# Mutations in a Minibinder Against a PTS Glucose IIA Component

The target was the PTS system glucose subfamily IIA component from Bacillota; the sequence shown may cover only one domain of it.

Target sequence: MPAAPLGKSTLFGCPISGEVAPVSQCPDPTFAQEILGPGVVIFPEGCELFAPADARVEFALSTKHALGLGTAEGVKFLIHVGMDTNKLEGDGFQSFAKMGDEVKRGDKLLSFDPQVMAENRCSLATPFVFCNSKEGWDLEILRTGRVEAGEDLIRLTPKET

Starting minibinder sequence: EEEEEEEEEEERREEEEEMREFILLMAREALDYLLDRGGFSDFDLKGLKRAVFRYFSSFFGPEERPLLDELIEPLYEERRRELEERR

Computed backbone of the complex, before any changes:
Amino acid sequence: MPAAPLGKSTLFGCPISGEVAPVSQCPDPTFAQEILGPGVVIFPEGCELFAPADARVEFALSTKHALGLGTAEGVKFLIHVGMDTNKLEGDGFQSFAKMGDEVKRGDKLLSFDPQVMAENRCSLATPFVFCNSKEGWDLEILRTGRVEAGEDLIRLTPKET
Amino acid sequence: EEEEEEEEEEERREEEEEMREFILLMAREALDYLLDRGGFSDFDLKGLKRAVFRYFSSFFGPEERPLLDELIEPLYEERRRELEERR
């Protein structure tokens, strides 16, 4: 795969090991219809979530199941662990990053207990979407299928003009 | 000591504002989606608040609904004005 020109694009790592598909395969239509932006859905095989890029935590919930982050370039992205997992009220989640933290790519952000989700019949489907990419970036999904946490997954390239 | 307490309060306010801005970003995307579908020529604000809240049901529970309602009203008015100017 040819490399992007140096200094023009930003690479985002896969935040959790699992099966990656286009976000249109997410069970929740809000994500599947790209209402919150383009991206992927990940069906996890791991239970630890890692930062896809150097970023600042700009959105975090007491229920711990979702995080919104922003990069120095102004890219905003969201990771939402599972479906209906807000109803767990934080049960089964452990947070390692909080509102306002500066994180580096590869830093652990949170972990979850998949048994708690199974006992509550929650899907583990985890959308990873880019909330403001349409205004300034072209988004490319680099791989689908099984991907390990930390592998390059998404490239954002600034739009020409 | 009093100065230190003021700095901590300012940091909390800044983080709260930043979180509100991220929520606003998401709410604008949801609102734009609804308006682009072309079914809102005579907007029922209460109905629109309910629809946007439904899109956020995976994030928020009932305790966050007053915040969303507060945020949506000015976004609705802004977008309604913009659509009227384009027609």

All structures and binding effects reported here were computed by structure prediction; none was measured.

## Step 1: Glu18 to alanine, Tyr55 to arginine, Gly61 to alanine

Honestly, the mutant with alanine in place of Glu18, arginine in place of Tyr55 and alanine in place of Gly61 looked like a large step backward in predicted binding. In the starting design, Glu18 on helix 1 formed a salt bridge with the target's Arg56, and Tyr55 on helix 2 packed against the target's Thr30 and Ile35. Gly61, in a loop, had no steady target contact. The mutant could not be placed reliably on the target, so its new contacts cannot be read. Loss of the charge pairing at Arg56 may have contributed, but the three mutations were not separated. The starting design remained the baseline.

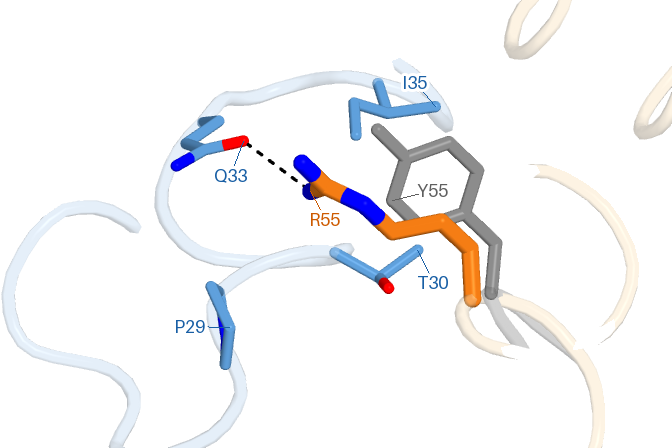
Close-up of arginine in place of Tyr55, with the old side chain in gray, the new one in orange and the target's Pro29, Thr30, Gln33 and Ile35 in blue. The close-ups each come from a single predicted structure, whose polar contacts are dashed; the description keeps to bonds found in a majority of the models.

## Step 2: Glu29 to asparagine

Asparagine in place of Glu29 was a predicted gain for binding. Glu29, on helix 1, had made only slight contact with the target's Ile35 and Cys131. The asparagine side chain instead hydrogen-bonded to the backbone of Cys131. Elsewhere, the backbone hydrogen bond from the binder's Phe60 to the target's Asn86 disappeared. A neutral, polar side chain probably suited this spot better than a charged one with no partner. This mutation was carried forward in the new baseline.

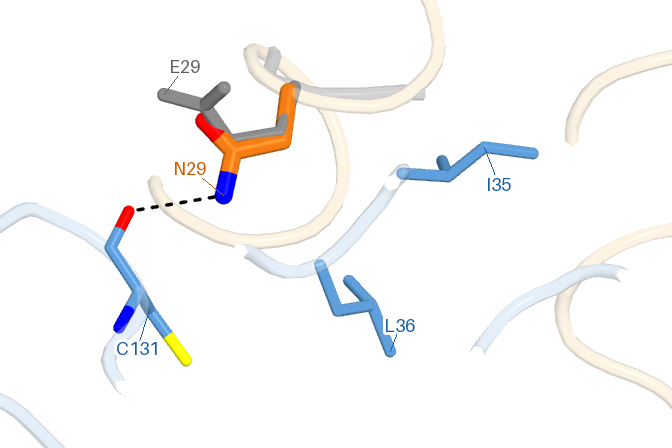
Close-up of asparagine in place of Glu29, with the target's Ile35, Leu36 and Cys131.

## Step 3: Leu31 to valine, Phe59 to threonine, Glu64 to tyrosine

For binding to the target, the combination of valine in place of Leu31, threonine in place of Phe59 and tyrosine in place of Glu64 was predicted to be beneficial. Residue 31, on helix 1, had no steady target contact before or after. On helix 2, the binder's Phe59 had packed against the target's Phe31, Leu36, Phe59, Leu61, Ala66, Leu78 and His80. Thr59 gave up most of that packing, keeping His80, to which it also hydrogen-bonded, and its backbone bonded to His65. The neighboring Ser58 lost its own hydrogen bonds to those two histidines. On helix 3, Glu64 had touched nothing steadily, whereas Tyr64 packed against the target's Leu61, a plausible benefit of swapping charge for an aromatic ring. The individual shares of the gain are unknown. All three mutations joined the baseline.

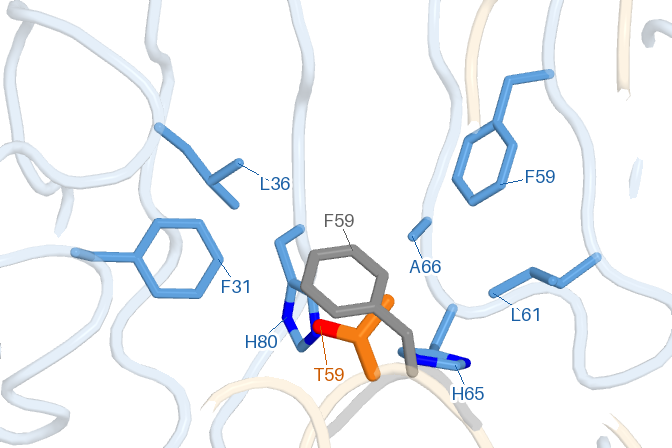
Close-up of threonine in place of Phe59, with the target's Phe31, Leu36, Phe59, Leu61, His65, Ala66 and His80.

## Step 4: Met19 to alanine, Leu25 to valine, Tyr55 to isoleucine

Honestly, the mutant with alanine in place of Met19, valine in place of Leu25 and isoleucine in place of Tyr55 looked like a step backward for predicted binding. Met19, on helix 1, had packed against the target's Phe59, Ala60 and Met99; Ala19 kept only Met99, while gaining a backbone hydrogen bond with Glu58. Val25, also on helix 1, held on to Lys76 and Cys131 but lost Asn132. Ile55 retained every contact of the tyrosine. The smaller side chains at 19 and 25 probably covered less of the target's surface, though this test could not divide the loss between them. The baseline did not change.

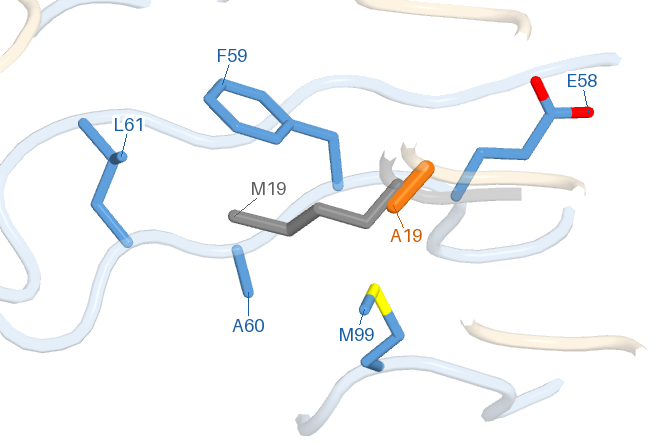
Close-up of alanine in place of Met19, with the target's Glu58, Phe59, Ala60, Leu61 and Met99.

## Step 5: Tyr55 to isoleucine

Isoleucine in place of Tyr55, now on its own, was predicted to be close to binding-neutral. Like the tyrosine, Ile55 packed against the target's Thr30 and Ile35, and its backbone still hydrogen-bonded to Thr30. The only recorded loss was packing between the binder's Phe56 and Thr30. One greasy side chain apparently substituted for another here, which suggests that the loss in step 4 came mainly from the other two mutations. The baseline kept Tyr55.

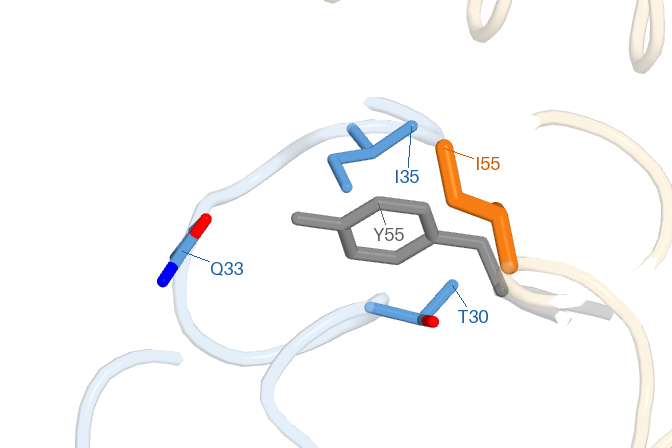
Close-up of isoleucine in place of Tyr55, with the target's Thr30, Gln33 and Ile35.

## Step 6: Leu25 to valine, Phe53 to arginine, Phe60 to valine

For binding to the target, valine in place of Leu25, arginine in place of Phe53 and valine in place of Phe60 were together predicted to be detrimental. Val25 kept its contacts with Lys76, Cys131 and Asn132, and residue 53, on helix 2, had no steady target contact in either form. In the loop, the binder's Phe60 had packed against the target's Phe59 and Leu61; Val60 reached only Phe59. Hydrogen bonds from Asn29 to Cys131 and from the backbone of Ser57 to Asn86 also vanished, despite some new packing by Glu18, Phe22 and Met26. The smaller side chain at 60 may have cost useful packing, but the mutations were not isolated. The baseline stood.

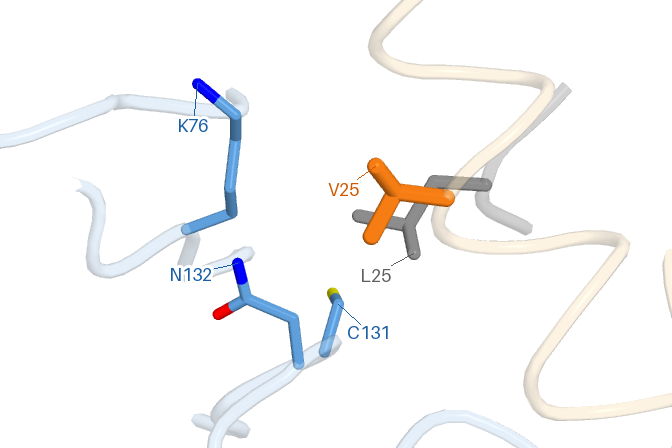
Close-up of valine in place of Leu25, with the target's Lys76, Cys131 and Asn132.

## Step 7: Glu3 to asparagine, Glu15 to threonine, Phe56 to leucine

Honestly, the mutant with asparagine in place of Glu3, threonine in place of Glu15 and leucine in place of Phe56 looked like a wash in predicted binding. Residue 3, near the start of helix 1, had no steady contact with the target in either form. Thr15 kept packing against Met99 but lost Gly100. On helix 2, Leu56 stayed on the target's Leu36 and gave up Thr30. Leucine is also hydrophobic, which may be why it was tolerated. The baseline was retained.

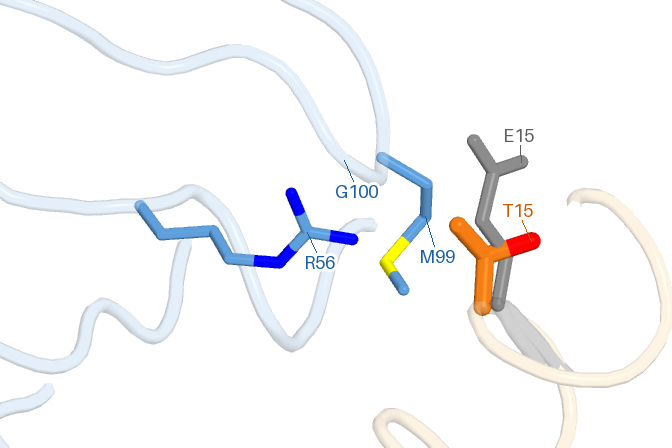
Close-up of threonine in place of Glu15, with the target's Arg56, Met99 and Gly100.

## Step 8: Tyr55 to aspartate

Aspartate in place of Tyr55 was predicted to be about binding-neutral. The tyrosine's packing against the target's Thr30 and Ile35 was gone, yet the backbone hydrogen bond to Thr30 survived. Since even a small, charged residue changed little, the side chain at 55 probably contributed little to the predicted binding. The baseline again kept Tyr55.

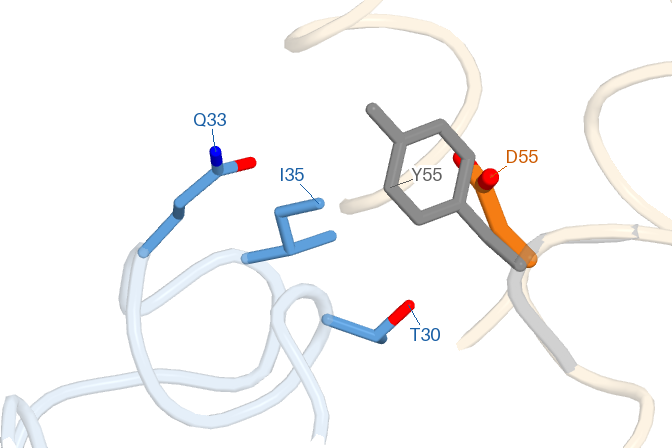
Close-up of aspartate in place of Tyr55, with the target's Thr30, Gln33 and Ile35.

## Step 9: Glu2 to leucine, Glu14 to arginine, Phe60 to valine

For binding to the target, the set of leucine in place of Glu2, arginine in place of Glu14 and valine in place of Phe60 was predicted to be detrimental. Residue 2 had no steady contact before or after. Arg14, on helix 1, came close to the target's Arg56, placing two positive charges near each other where Glu14 had made no steady contact. Val60 once more kept Phe59 but lost Leu61, and Thr59 lost its hydrogen bond to His80. Charge repulsion and reduced packing are both plausible causes, and the test did not separate them. The baseline was unchanged.

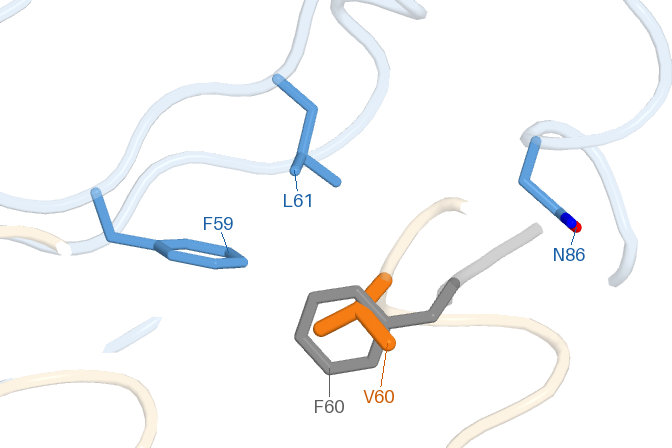
Close-up of valine in place of Phe60, with the target's Phe59, Leu61 and Asn86.

## Step 10: Arg37 to lysine

Honestly, the mutant with lysine in place of Arg37 looked like a wash in predicted binding. Neither side chain, at this position on helix 1, had a steady target contact, and both carry a positive charge, so little change would be expected. The baseline kept Arg37.

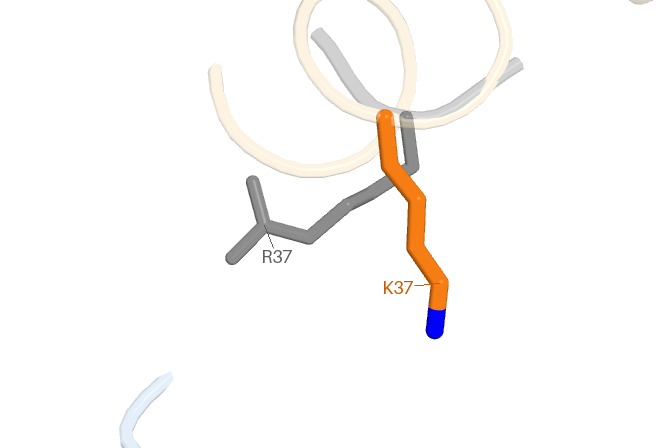
Close-up of lysine in place of Arg37, where no target residue is close enough to be drawn.

## Step 11: Phe22 to alanine, Phe56 to aspartate, Thr59 to glutamine

Alanine in place of Phe22, aspartate in place of Phe56 and glutamine in place of Thr59 were together a large predicted loss for binding. In the baseline, Phe22 on helix 1 packed against the target's Glu58, Phe59, Gly68, Lys76 and Cys131, while Phe56 packed against Thr30 and Leu36. Thr59 bonded to His65 and His80. No reliable placement of the mutant emerged, so there are no new contacts to compare. Removing two aromatic side chains probably weakened the hydrophobic contact, but no single mutation can be blamed. The baseline was not replaced.

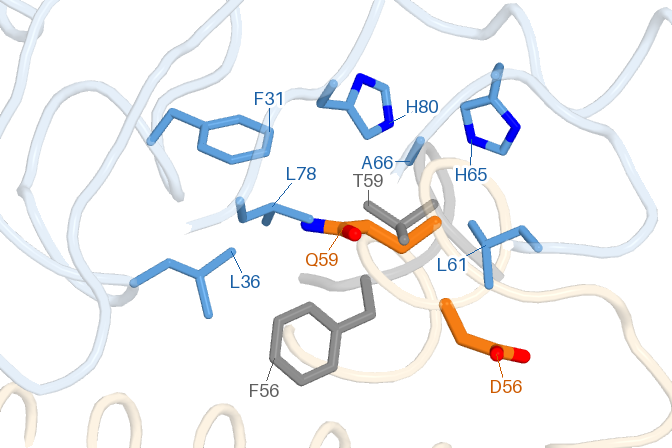
Close-up of glutamine in place of Thr59 and aspartate in place of Phe56, with the target's Phe31, Leu36, Leu61, His65, Ala66, Leu78 and His80.

## Step 12: Glu15 to tyrosine, Glu18 to methionine, Phe22 to aspartate

For binding to the target, tyrosine in place of Glu15, methionine in place of Glu18 and aspartate in place of Phe22 were together predicted to be strongly detrimental. Tyr15 kept Met99 but lost Gly100. Met18 packed against Arg56, Glu58 and Met99 without the former salt bridge to Arg56. Asp22 gained a salt bridge with Lys76, but it sat near the like-charged Glu58 and lost the packing on Gly68 and Cys131. Replacing a large aromatic residue with a small charged one probably hurt, although the three effects remain entangled. The baseline carried on.

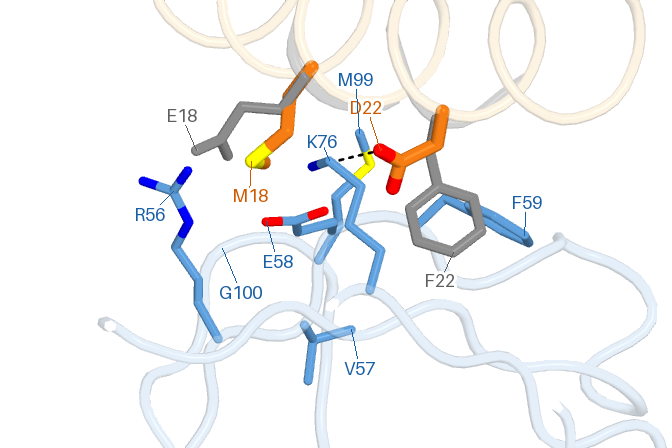
Close-up of aspartate in place of Phe22 and methionine in place of Glu18, with the target's Arg56, Val57, Glu58, Phe59, Lys76, Met99 and Gly100.

## Step 13: Met19 to serine, Tyr55 to asparagine, Gly61 to threonine

Honestly, the mutant with serine in place of Met19, asparagine in place of Tyr55 and threonine in place of Gly61 looked like a step backward in predicted binding. Ser19 made only marginal contact with the surface that Met19 had packed against, and Asn55 was left with a faint touch on Thr30. Thr61 did gain packing against the target's Leu61. The small, polar serine was probably a poor substitute for methionine, though the test did not isolate it. The baseline held.

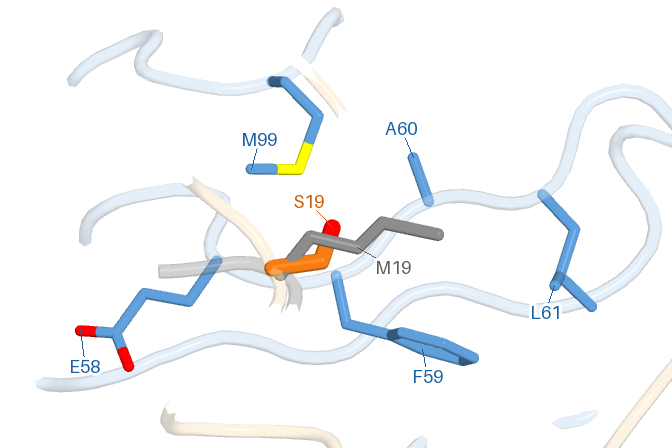
Close-up of serine in place of Met19, with the target's Glu58, Phe59, Ala60, Leu61 and Met99.

## Step 14: Thr59 to isoleucine

Isoleucine in place of Thr59 was predicted to be roughly binding-neutral. Ile59 lost the hydrogen bond to His80 but still packed against that residue, added packing on the target's Phe31, and kept the backbone bond to His65. The added hydrophobic contact may have offset the lost polar one. Thr59 stayed in the baseline.

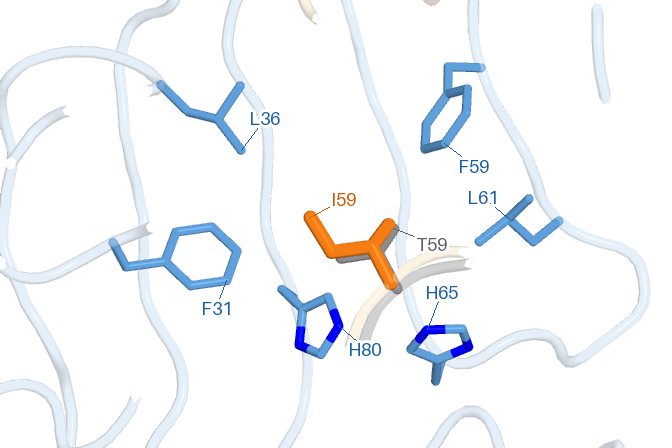
Close-up of isoleucine in place of Thr59, with the target's Phe31, Leu36, Phe59, Leu61, His65 and His80.

## Step 15: Glu18 to aspartate, Phe60 to tyrosine, Tyr64 to phenylalanine

For binding to the target, aspartate in place of Glu18, tyrosine in place of Phe60 and phenylalanine in place of Tyr64 were together predicted to be strongly detrimental. Asp18 preserved the salt bridge with Arg56 but not the packing on it. Tyr60 added Leu78 and His80 to its contacts, and Phe64 added the target's Phe59. Elsewhere, Phe56 lost its packing on Thr30 and Leu36, and Tyr55 lost its backbone bond to Thr30. These contacts do not readily explain so large a drop. The baseline remained in place.

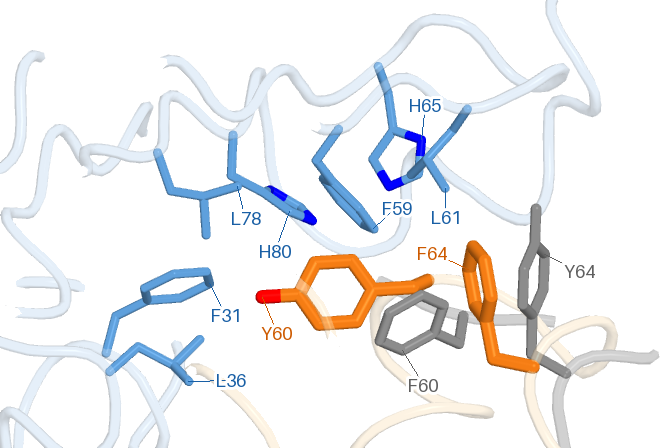
Close-up of tyrosine in place of Phe60 and phenylalanine in place of Tyr64, with the target's Phe31, Leu36, Phe59, Leu61, His65, Leu78 and His80.

## Step 16: Leu25 to phenylalanine, Tyr55 to arginine, Phe60 to leucine

Honestly, the mutant with phenylalanine in place of Leu25, arginine in place of Tyr55 and leucine in place of Phe60 looked like a large step backward in predicted binding. Phe25 packed only against Asn132, losing Lys76 and Cys131. Arg55 gained a hydrogen bond to Gln33 and kept Ile35, while Leu60 lost the target's Leu61. The bulkier ring at 25 may have fitted poorly, but its share is unresolved. The baseline was not updated.

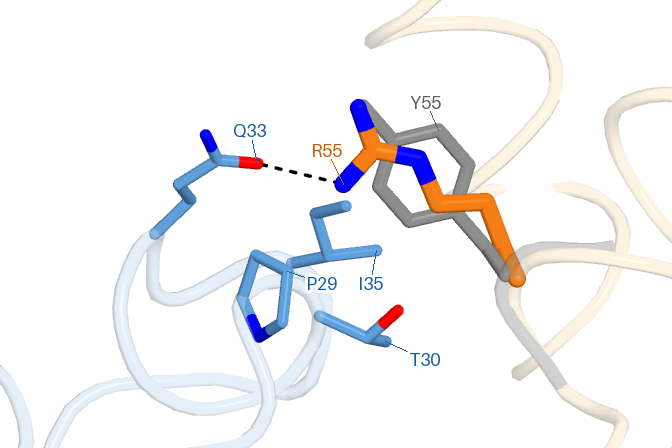
Close-up of arginine in place of Tyr55, with the target's Pro29, Thr30, Gln33 and Ile35.

## Final design

The best design was therefore the one reached in step 3, carrying Asn29, Val31, Thr59 and Tyr64. Its binding was predicted to be far better than that of the starting design.

Final minibinder sequence: EEEEEEEEEEERREEEEEMREFILLMARNAVDYLLDRGGFSDFDLKGLKRAVFRYFSSTFGPEYRPLLDELIEPLYEERRRELEERR

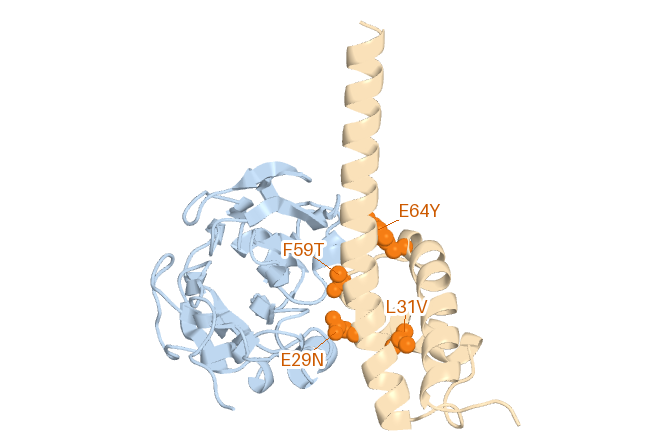
The whole final complex, with the target in pale blue, the binder in pale orange and the side chains that differ from the start as orange spheres.

## What this target wants from a binder

The predictions favor a hydrophobic face on helix 1: Phe22 across the target's Phe59, Lys76 and Cys131, Met19 on Phe59, Ala60 and Met99, and Leu25 beside Cys131. Small or charged replacements at 22, small ones at 19, and either valine or phenylalanine at 25 appeared only in losing combinations. Glu18 is best kept opposite Arg56, and added positive charge near that arginine is best avoided, though neither point was tested alone.

Asparagine at 29 has the clearest support, as a single mutation that reached the backbone of Cys131. Position 59 accepts threonine or isoleucine near His65 and His80. Phe60 is the safest choice in its loop, since valine, leucine and tyrosine all came with losses, always in company. A hydrophobic residue at 56 and tyrosine at 64 also look sensible, with less certainty. Position 55 is permissive: isoleucine and aspartate each changed little. Residue 37, away from the contact surface, offers little leverage.